Designing a minibinder for a DUF302 domain-containing protein

How can a small helical protein cover a greasy patch while accommodating charges of both signs beside it? That is the problem posed by this site on a DUF302 domain-containing protein from Gammaproteobacteria, where aromatic and aliphatic side chains adjoin a loop crowded with aspartates and arginines. All structures here are computed, and every verdict on binding comes from evaluating those models, not from measurement.

Target sequence: MSEGAAGTDATETGHAPAKPPLPAGDRTELTAARLRLLTEARRRIAIYQPTLSDDIYGSPAELAELRRLATAGRGAEIRLILHAPADALREGHRLVALAQRLPSMVLVRVPLEELDLAYASSYLLTDQGGYLFQPDARRADGRASLADRAAQAPLMQHFNDVWERSARATAWQPLDL

Starting binder, 71 residues: QRSFSSGFASKIMRKFVLKKFRAEVKKALEKGDRESAEDALRLARSNAMFLSDDERRELEAEAEEVLRRLQ

Folding the sequences together gives this model.
């Protein structure tokens, strides 16, 4: 007998319930959650990241998953909205090289509108209904789930709205032209 | 007449946003820290997609009141 009857409630209707939250309350937990979400994603992810510091999306394990996603075949797509792509380039962020090598699969945009540039949160959304959400992108504190499409949906709507208003980030184009 | 502005499944994210807003307001008042009050205001504005219009306006008003008290 399990500790609680609640552990069996998902089987009553044939529904797959939203997955429980992953720990995401400090930097270590955020890093682990991010890697888990990248590992579970199959073809498409969306990343909203005002500032892309070197400790986010730059580890060997994270880059391996991002490369796997970008080369997954038909429908593969990594979309990034960044507020400061020039800073990531100046700091030598390793995601820049991936985007430069695979520009048709790793799409980077920067918001043009001041209201969009004032957005203070960051998030990662996966094609499996997963999310990692930091309400203040500057703080190592967030919420995550491997699958919760109802919670993901408002973030996905926000991402798509800003994406349509944003311009391609030319700062990451190769400069040897 | 409340409609589907935030939806049922948004309750989890709404609760999380409210918790973070309250933490910033508490920090601002306890430490006299205007930056935390400004952060609270940004949280309410940036995460309006998880809040009803009434809730967003209430949170913004609260953060603005805290800013007035700390100037």
């Amino acid at each position: 007998m399990s500790e609680g009857a609640a552990g069996t409630d998902a089987t009553e209707t044939g529904h797959a319930p939203a997955k429980p939250p992953l720990p995401a309350g400090d930097r270590t937990e955020l890093t682990a959650a991010r890697l888990r979400l990248l590992t579970e994603a199959r073809r498409r992810i969306a990343i909203y990241q005002p500032t892309l510091s070197d400790d986010i999306y730059g580890s060997p394990a994270e880059l391996a998953e991002l490369r796997r996603l970008a080369t997954a075949g038909r429908g593969a797509e990594i979309r990034l909205i960044l507020h400061a792509p020039a800073d990531a380039l100046r700091e030598g962020h390793r995601l820049v090289a991936l985007a430069q090598r695979l520009p048709s699969m790793v799409l980077v945009r920067v918001p043009l509108e001041e209201l969009d540039l004032a957005y203070a949160s960051s998030y990662l959304l996966t094609d499996q209904g997963g999310y990692l959400f930091q309400p203040d992108a500057r703080r190592a504190d967030g919420r995550a789930s491997l699958a919760d499409r109802a919670a993901q949906a408002p973030l996905m709507q926000h991402f798509n709205d800003v994406w349509e208003r944003s311009a391609r980030a030319t700062a990451w184009q190769p400069l040897d032209l | 007449q409340r409609s589907f502005s935030s939806g049922f499944a948004s309750k989890i994210m709404r609760k999380f946003v409210l918790k973070k807003f309250r933490a910033e307001v508490k920090k601002a008042l306890e430490k006299g820290d205007r930056e935390s009050a400004e952060d609270a205001l940004r949280l309410a504005r940036s995460n309006a997609m998880f809040l009803s219009d009434d809730e967003r306006r209430e949170l913004e008003a609260e953060a603005e009141e805290v800013l007035r008290r700390l100037q």

Two binder helices face the site. Below, residues numbered above 100 belong to the target and all others to the binder. Each candidate is made from, and compared with, the incumbent, the best design so far.

Q: What happens to predicted affinity when F16Y is introduced into the binder?

A: It holds steady, and the starting design remains the incumbent. In helix 1, F16 rests against the target's F133, P135, G142 and R143. Tyrosine keeps these contacts and adds a hydrogen bond to the G142 backbone, but binder L43 loses touch with P135.

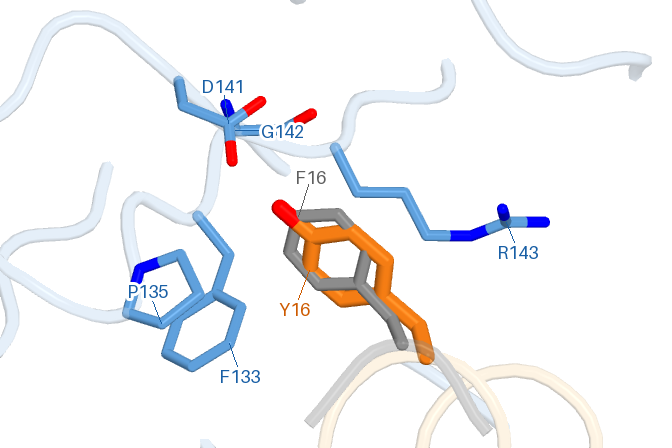
F16Y near target F133, P135, D141, G142 and R143, with the old side chain gray, the new one orange and target residues blue. Only one of the repeated predictions is pictured each time, with dashes for its possible hydrogen bonds; the text follows the consensus of the predictions, so the two can differ.

Q: Is F16Q + D39L deleterious to predicted binding?

A: Yes, severely, and the pair is dropped. The model cannot place this binder reliably. Glutamine removes the aromatic ring, while leucine removes the charge with which D39, in helix 2, paired with the target's R138 and R139. Either loss could be responsible.

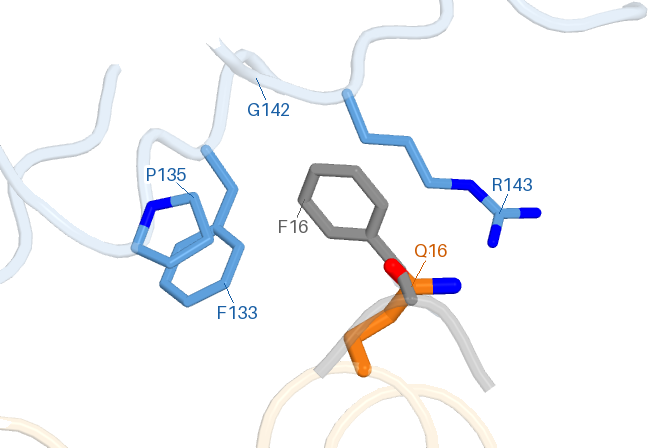
F16Q with target F133, P135, G142 and R143.

Q: Is L43F tolerated without loss of predicted affinity?

A: No, much is lost, and leucine stays. Both side chains meet the target's P135 from helix 2, but with phenylalanine the nearby D39 loses its salt bridge to R139. The rigid ring may be too bulky to sit comfortably against this loop.

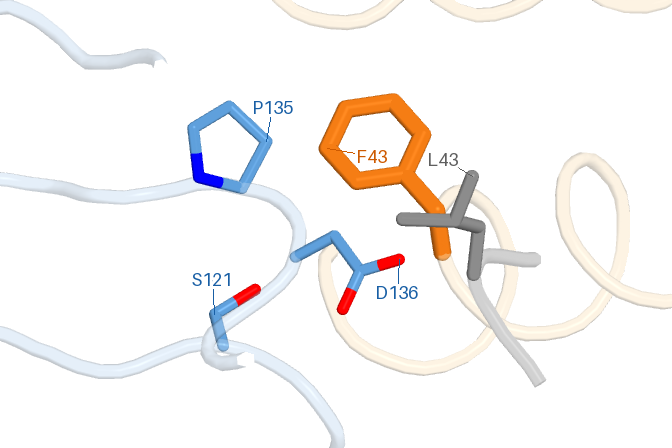
L43F with target S121, P135 and D136.

Q: What does F16G + L43S do to predicted affinity?

A: It falls sharply, no dependable binding mode emerges, and the incumbent stands. Two hydrophobic side chains that covered the target's P135 are removed at once, and glycine also tends to weaken helices. Both effects are plausible causes, though the mutations cannot be separated.

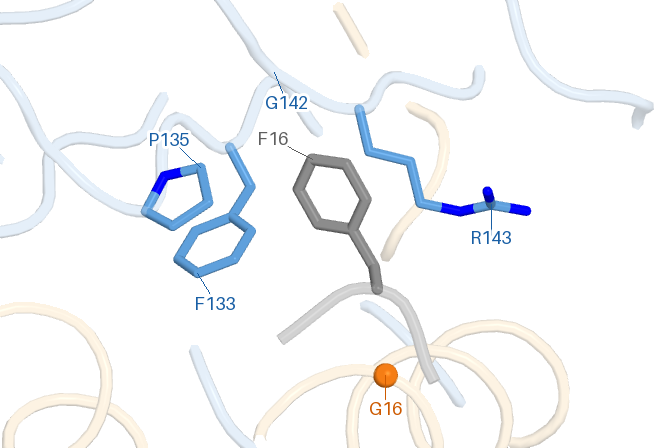
F16G, with the variant laid onto the earlier pose, beside target F133, P135, G142 and R143.

Q: Is D39R + L43V deleterious to modelled binding?

A: No, it is advantageous, and this candidate becomes the incumbent. D39 paired with two target arginines but lay near the negative D136. R39 instead forms a salt bridge with D136 and lies along R138, despite their shared charge. The smaller V43 touches both P135 and D136, while binder N47 and M49 gain contacts with P135 and L155. Better charge matching and a closer fit may both contribute.

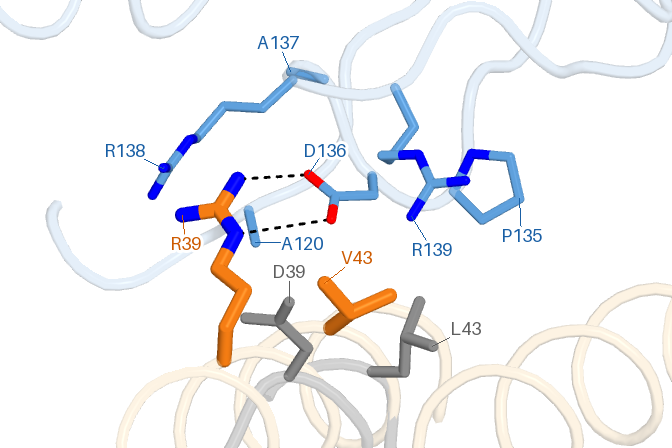
D39R + L43V with target A120, P135 and the D136 to R139 stretch.

Q: Is F16Y + R42A tolerated without loss of predicted affinity?

A: Yes, with affinity essentially unchanged, so neither is adopted. Y16 again bonds to the target's G142 backbone and also reaches F133. In helix 2, alanine removes a positive charge near the target's R138 and only grazes A120. These apparently helpful changes bring no net gain.

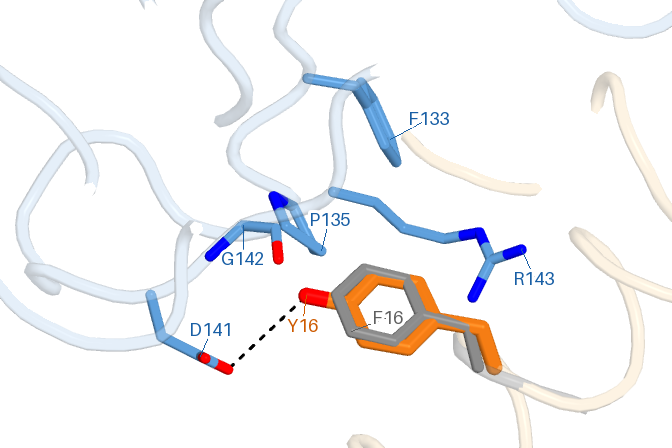
F16Y with target F133, P135, D141, G142 and R143.

Q: What happens to predicted affinity with R42A alone?

A: It stays level, and R42 is retained. Trading the arginine near the target's R138 for a methyl group that brushes A120 makes little difference, suggesting that this repulsion costs little.

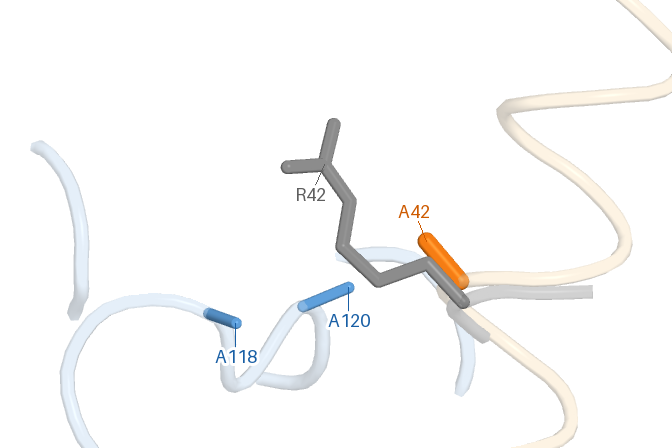
R42A with target A118 and A120.

Q: Does R2F + S46R harm predicted binding?

A: Yes, badly, and it is discarded. Position 2, in the binder's opening loop, has no lasting target contact with either residue. S46, in helix 2, nestles against the target's Y119 and A120 and hydrogen-bonds to the A120 backbone. R46 loses that bond and contacts A118 and Y119, and the binder shifts, parting M13 from R143 and V17 from F133. Crowding by arginine is the likelier cause, though it is not tested alone.

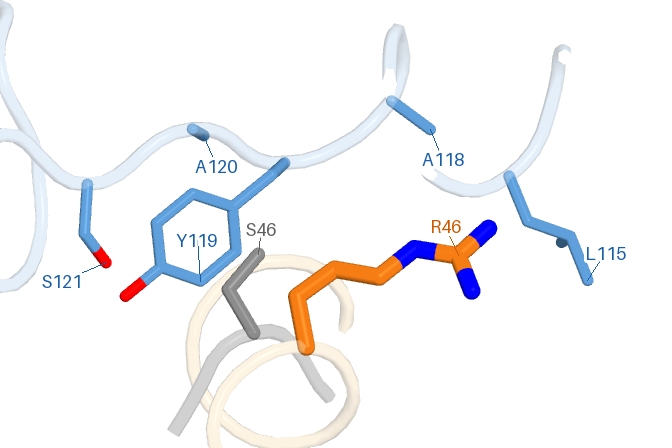
S46R with target L115, A118, Y119, A120 and S121.

Q: Is I12D + E24L tolerated without loss of predicted affinity?

A: Yes, affinity even improves, and both helix 1 mutations enter the incumbent. I12 only skimmed the target's R143, whereas D12 forms a salt bridge with it. L24 gives up glutamate's salt bridge to R139 and lightly touches D136 and R139. Binder K20 also gains contact with P135, and R39 bonds to the A120 backbone. The new ion pair is an appealing explanation, but removing an acid near D136 could help too.

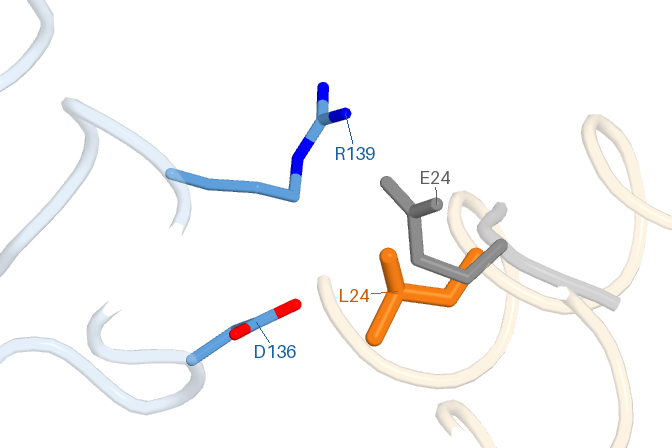
E24L with target D136 and R139.

Q: What happens to predicted affinity when F16Y is introduced into this incumbent?

A: It falls, so F16 stays. Tyrosine adds contact with the target's F133 and the hydrogen bond to G142, but binder K20, R42 and M49 lose their packing against P135, A120 and L155, respectively. Accommodating the hydroxyl may cost more elsewhere than it earns.

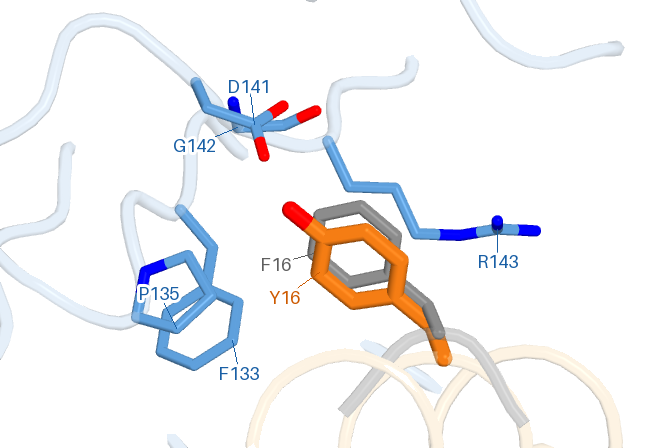
F16Y beside target F133, P135, D141, G142 and R143.

Q: Is K20I deleterious to predicted binding?

A: No, it is beneficial, and this is the new incumbent. In helix 1, K20 lay against the target's P135 and formed a salt bridge with D141. Isoleucine forfeits the bridge but touches P135, R139 and D141, while binder A9, D12 and F16 gain packing against A151, R143 and D141. Even a charged loop offers nonpolar surface, and covering it is probably worth more here than the lysine's ion pair.

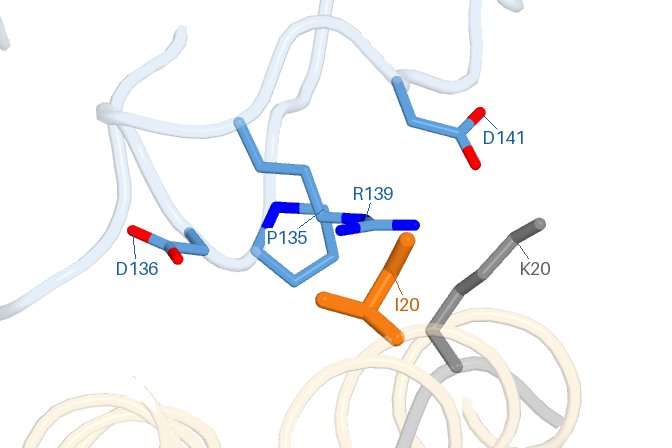
K20I with target P135, D136, R139 and D141.

Q: Can the binder take K15A + K31S without losing predicted affinity?

A: No, the loss is large, and both lysines stay. The binder adopts a different pose, although neither helix 1 position holds a consistent target contact before or after. The contacts do not explain this result.

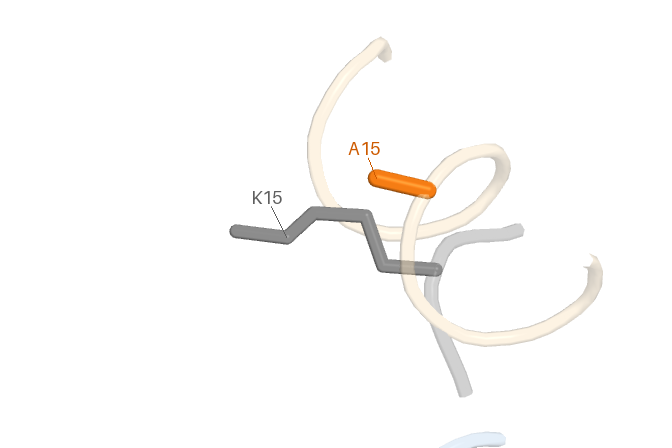
K15A, with the old binder laid onto the new pose and no target residue near enough to draw.

Q: How does predicted affinity respond to F16Y with I20 in place?

A: It drops, and the incumbent is kept. F16 touches the target's P135, D141, G142 and R143, but Y16 retains only the last two, and binder R39 loses its bond to the A120 backbone. Tyrosine seems to seat less well against this loop.

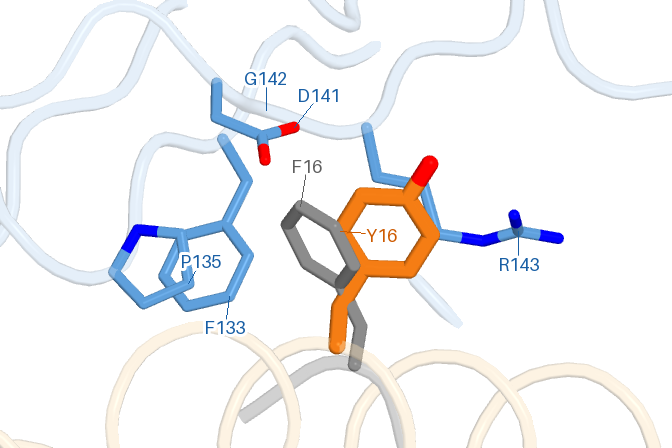
F16Y among target F133, P135, D141, G142 and R143.

Q: Is F4Y + F8P deleterious to modelled binding?

A: No, it is neutral, and it is not carried forward. Neither phenylalanine has a persistent target contact. Y4, in the opening loop, reaches the target's P154, while P8 stays clear. Proline may be tolerated because it falls near the start of helix 1.

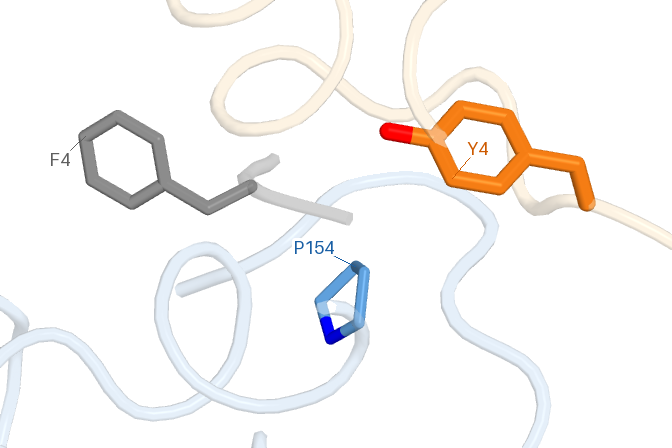
F4Y near target P154, with the old binder laid onto the new pose.

Q: Is F4Y + F16Y tolerated without loss of predicted affinity?

A: No, affinity declines, and the pair is set aside. Y4 makes no regular contact. Y16 keeps phenylalanine's partners and hydrogen-bonds to the target's D141 and to the D141 and G142 backbone, yet binder R39 again loses its bond to A120. F16Y alone also hurts this incumbent, making it the likely cause despite the added hydrogen bonds.

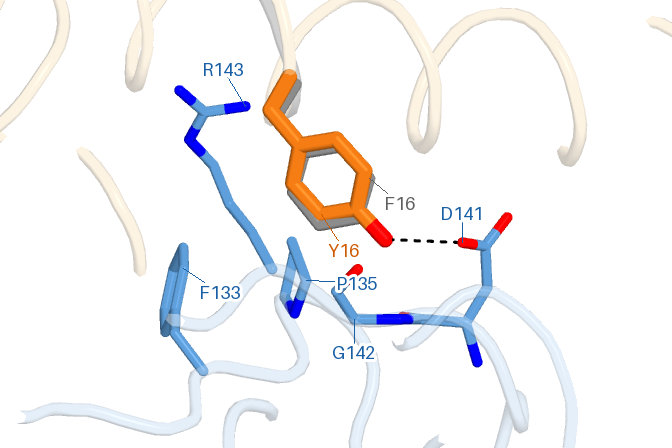
F16Y alongside target F133, P135, D141, G142 and R143.

Q: What happens to predicted affinity when L24Y is introduced?

A: It falls steeply, and L24 stays. Leucine rests on the target's D136. Tyrosine instead meets L115, A118 and Y119, bonding to the Y119 backbone, with the binder in another pose. Those contacts evidently do not compensate for leaving the earlier arrangement.

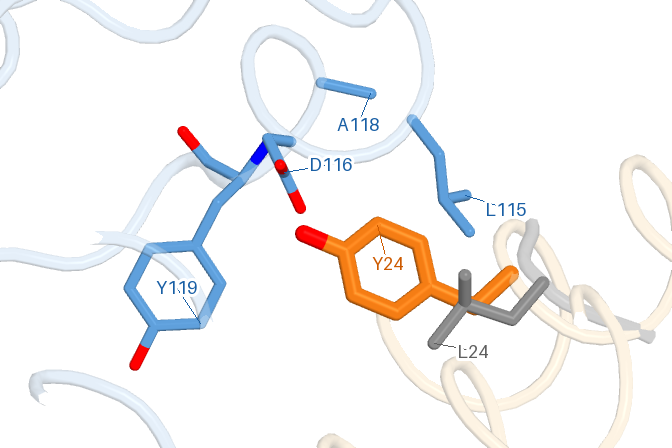
L24Y with target L115, D116, A118 and Y119, the old binder laid onto the new pose.

Q: Is F4Y + R42A detrimental to predicted binding?

A: No, it is neutral, and the incumbent stands. Y4 has no stable partner. A42 gives up arginine's packing and backbone hydrogen bond at the target's A118, but also escapes the positive R138, leaving slight contact with A120. The effects may cancel, or both may be small.

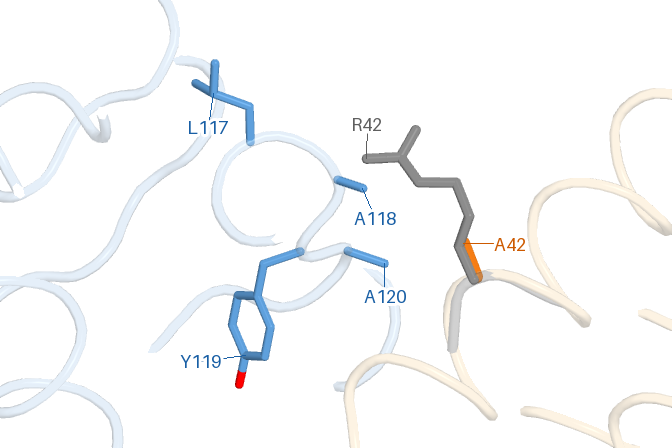
R42A with target L117, A118, Y119 and A120.

Q: Is F4Y + S6G tolerated without loss of predicted affinity?

A: Yes, with no appreciable change, and neither is adopted. Y4 again finds no lasting partner, and glycine removes only a glancing contact between S6, early in helix 1, and the target's A150. This end of the binder appears to contribute little.

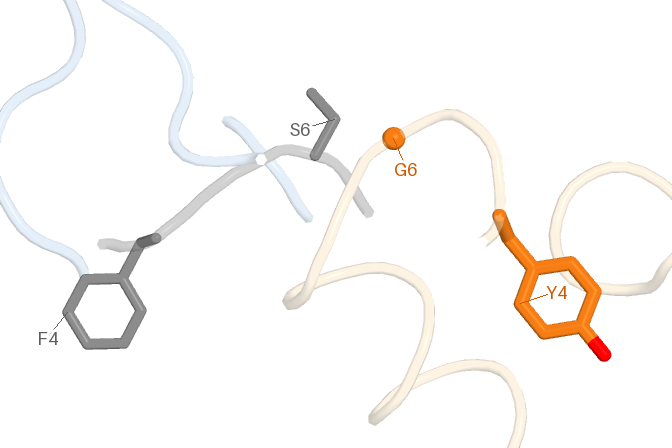
F4Y + S6G, with the old binder laid onto the new pose and no target residue near enough to draw.

The best design overall carries I12D + K20I + E24L + D39R + L43V. It is predicted to bind far better than the start, through a confidently modelled interface.

Final binder: QRSFSSGFASKDMRKFVLKIFRALVKKALEKGDRESAERALRVARSNAMFLSDDERRELEAEAEEVLRRLQ

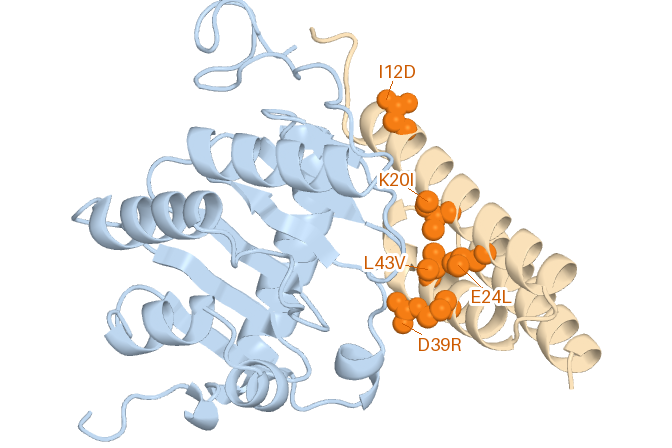
The final complex, with the target pale blue, the binder pale orange and side chains that differ from the start as orange spheres.

Q: What does this target want from a binder?

A: The predictions favor nonpolar side chains around the target's P135: phenylalanine at binder position 16, isoleucine at 20 and a compact residue such as valine at 43, with leucine at 24 against D136. Binder A9, M13, V17, M49 and F50 extend the cover across Y131, F133 and the target helix from A150 to H158, though none was mutated.

Around this patch, the favored design places an acid at 12 for the target's R143 and an arginine at 39 for D136, each introduced alongside another mutation. Binder K19 and E35 pair with D141 and R138, while the small, polar S46 and N47 hydrogen-bond to A120 and S121. Positions 4, 6, 8 and 42 appear permissive for the substitutions tried.

The predictions argue against aromatic bulk at 24 or 43, probably against a long side chain at 46, and against removing the ring at 16 along with the contacts at 39 or 43. Replacing K15 and K31 together is also disfavored, for unclear reasons. Tyrosine at 16 is at best neutral: on this surface, the models appear to value a close overall fit above an extra hydrogen bond.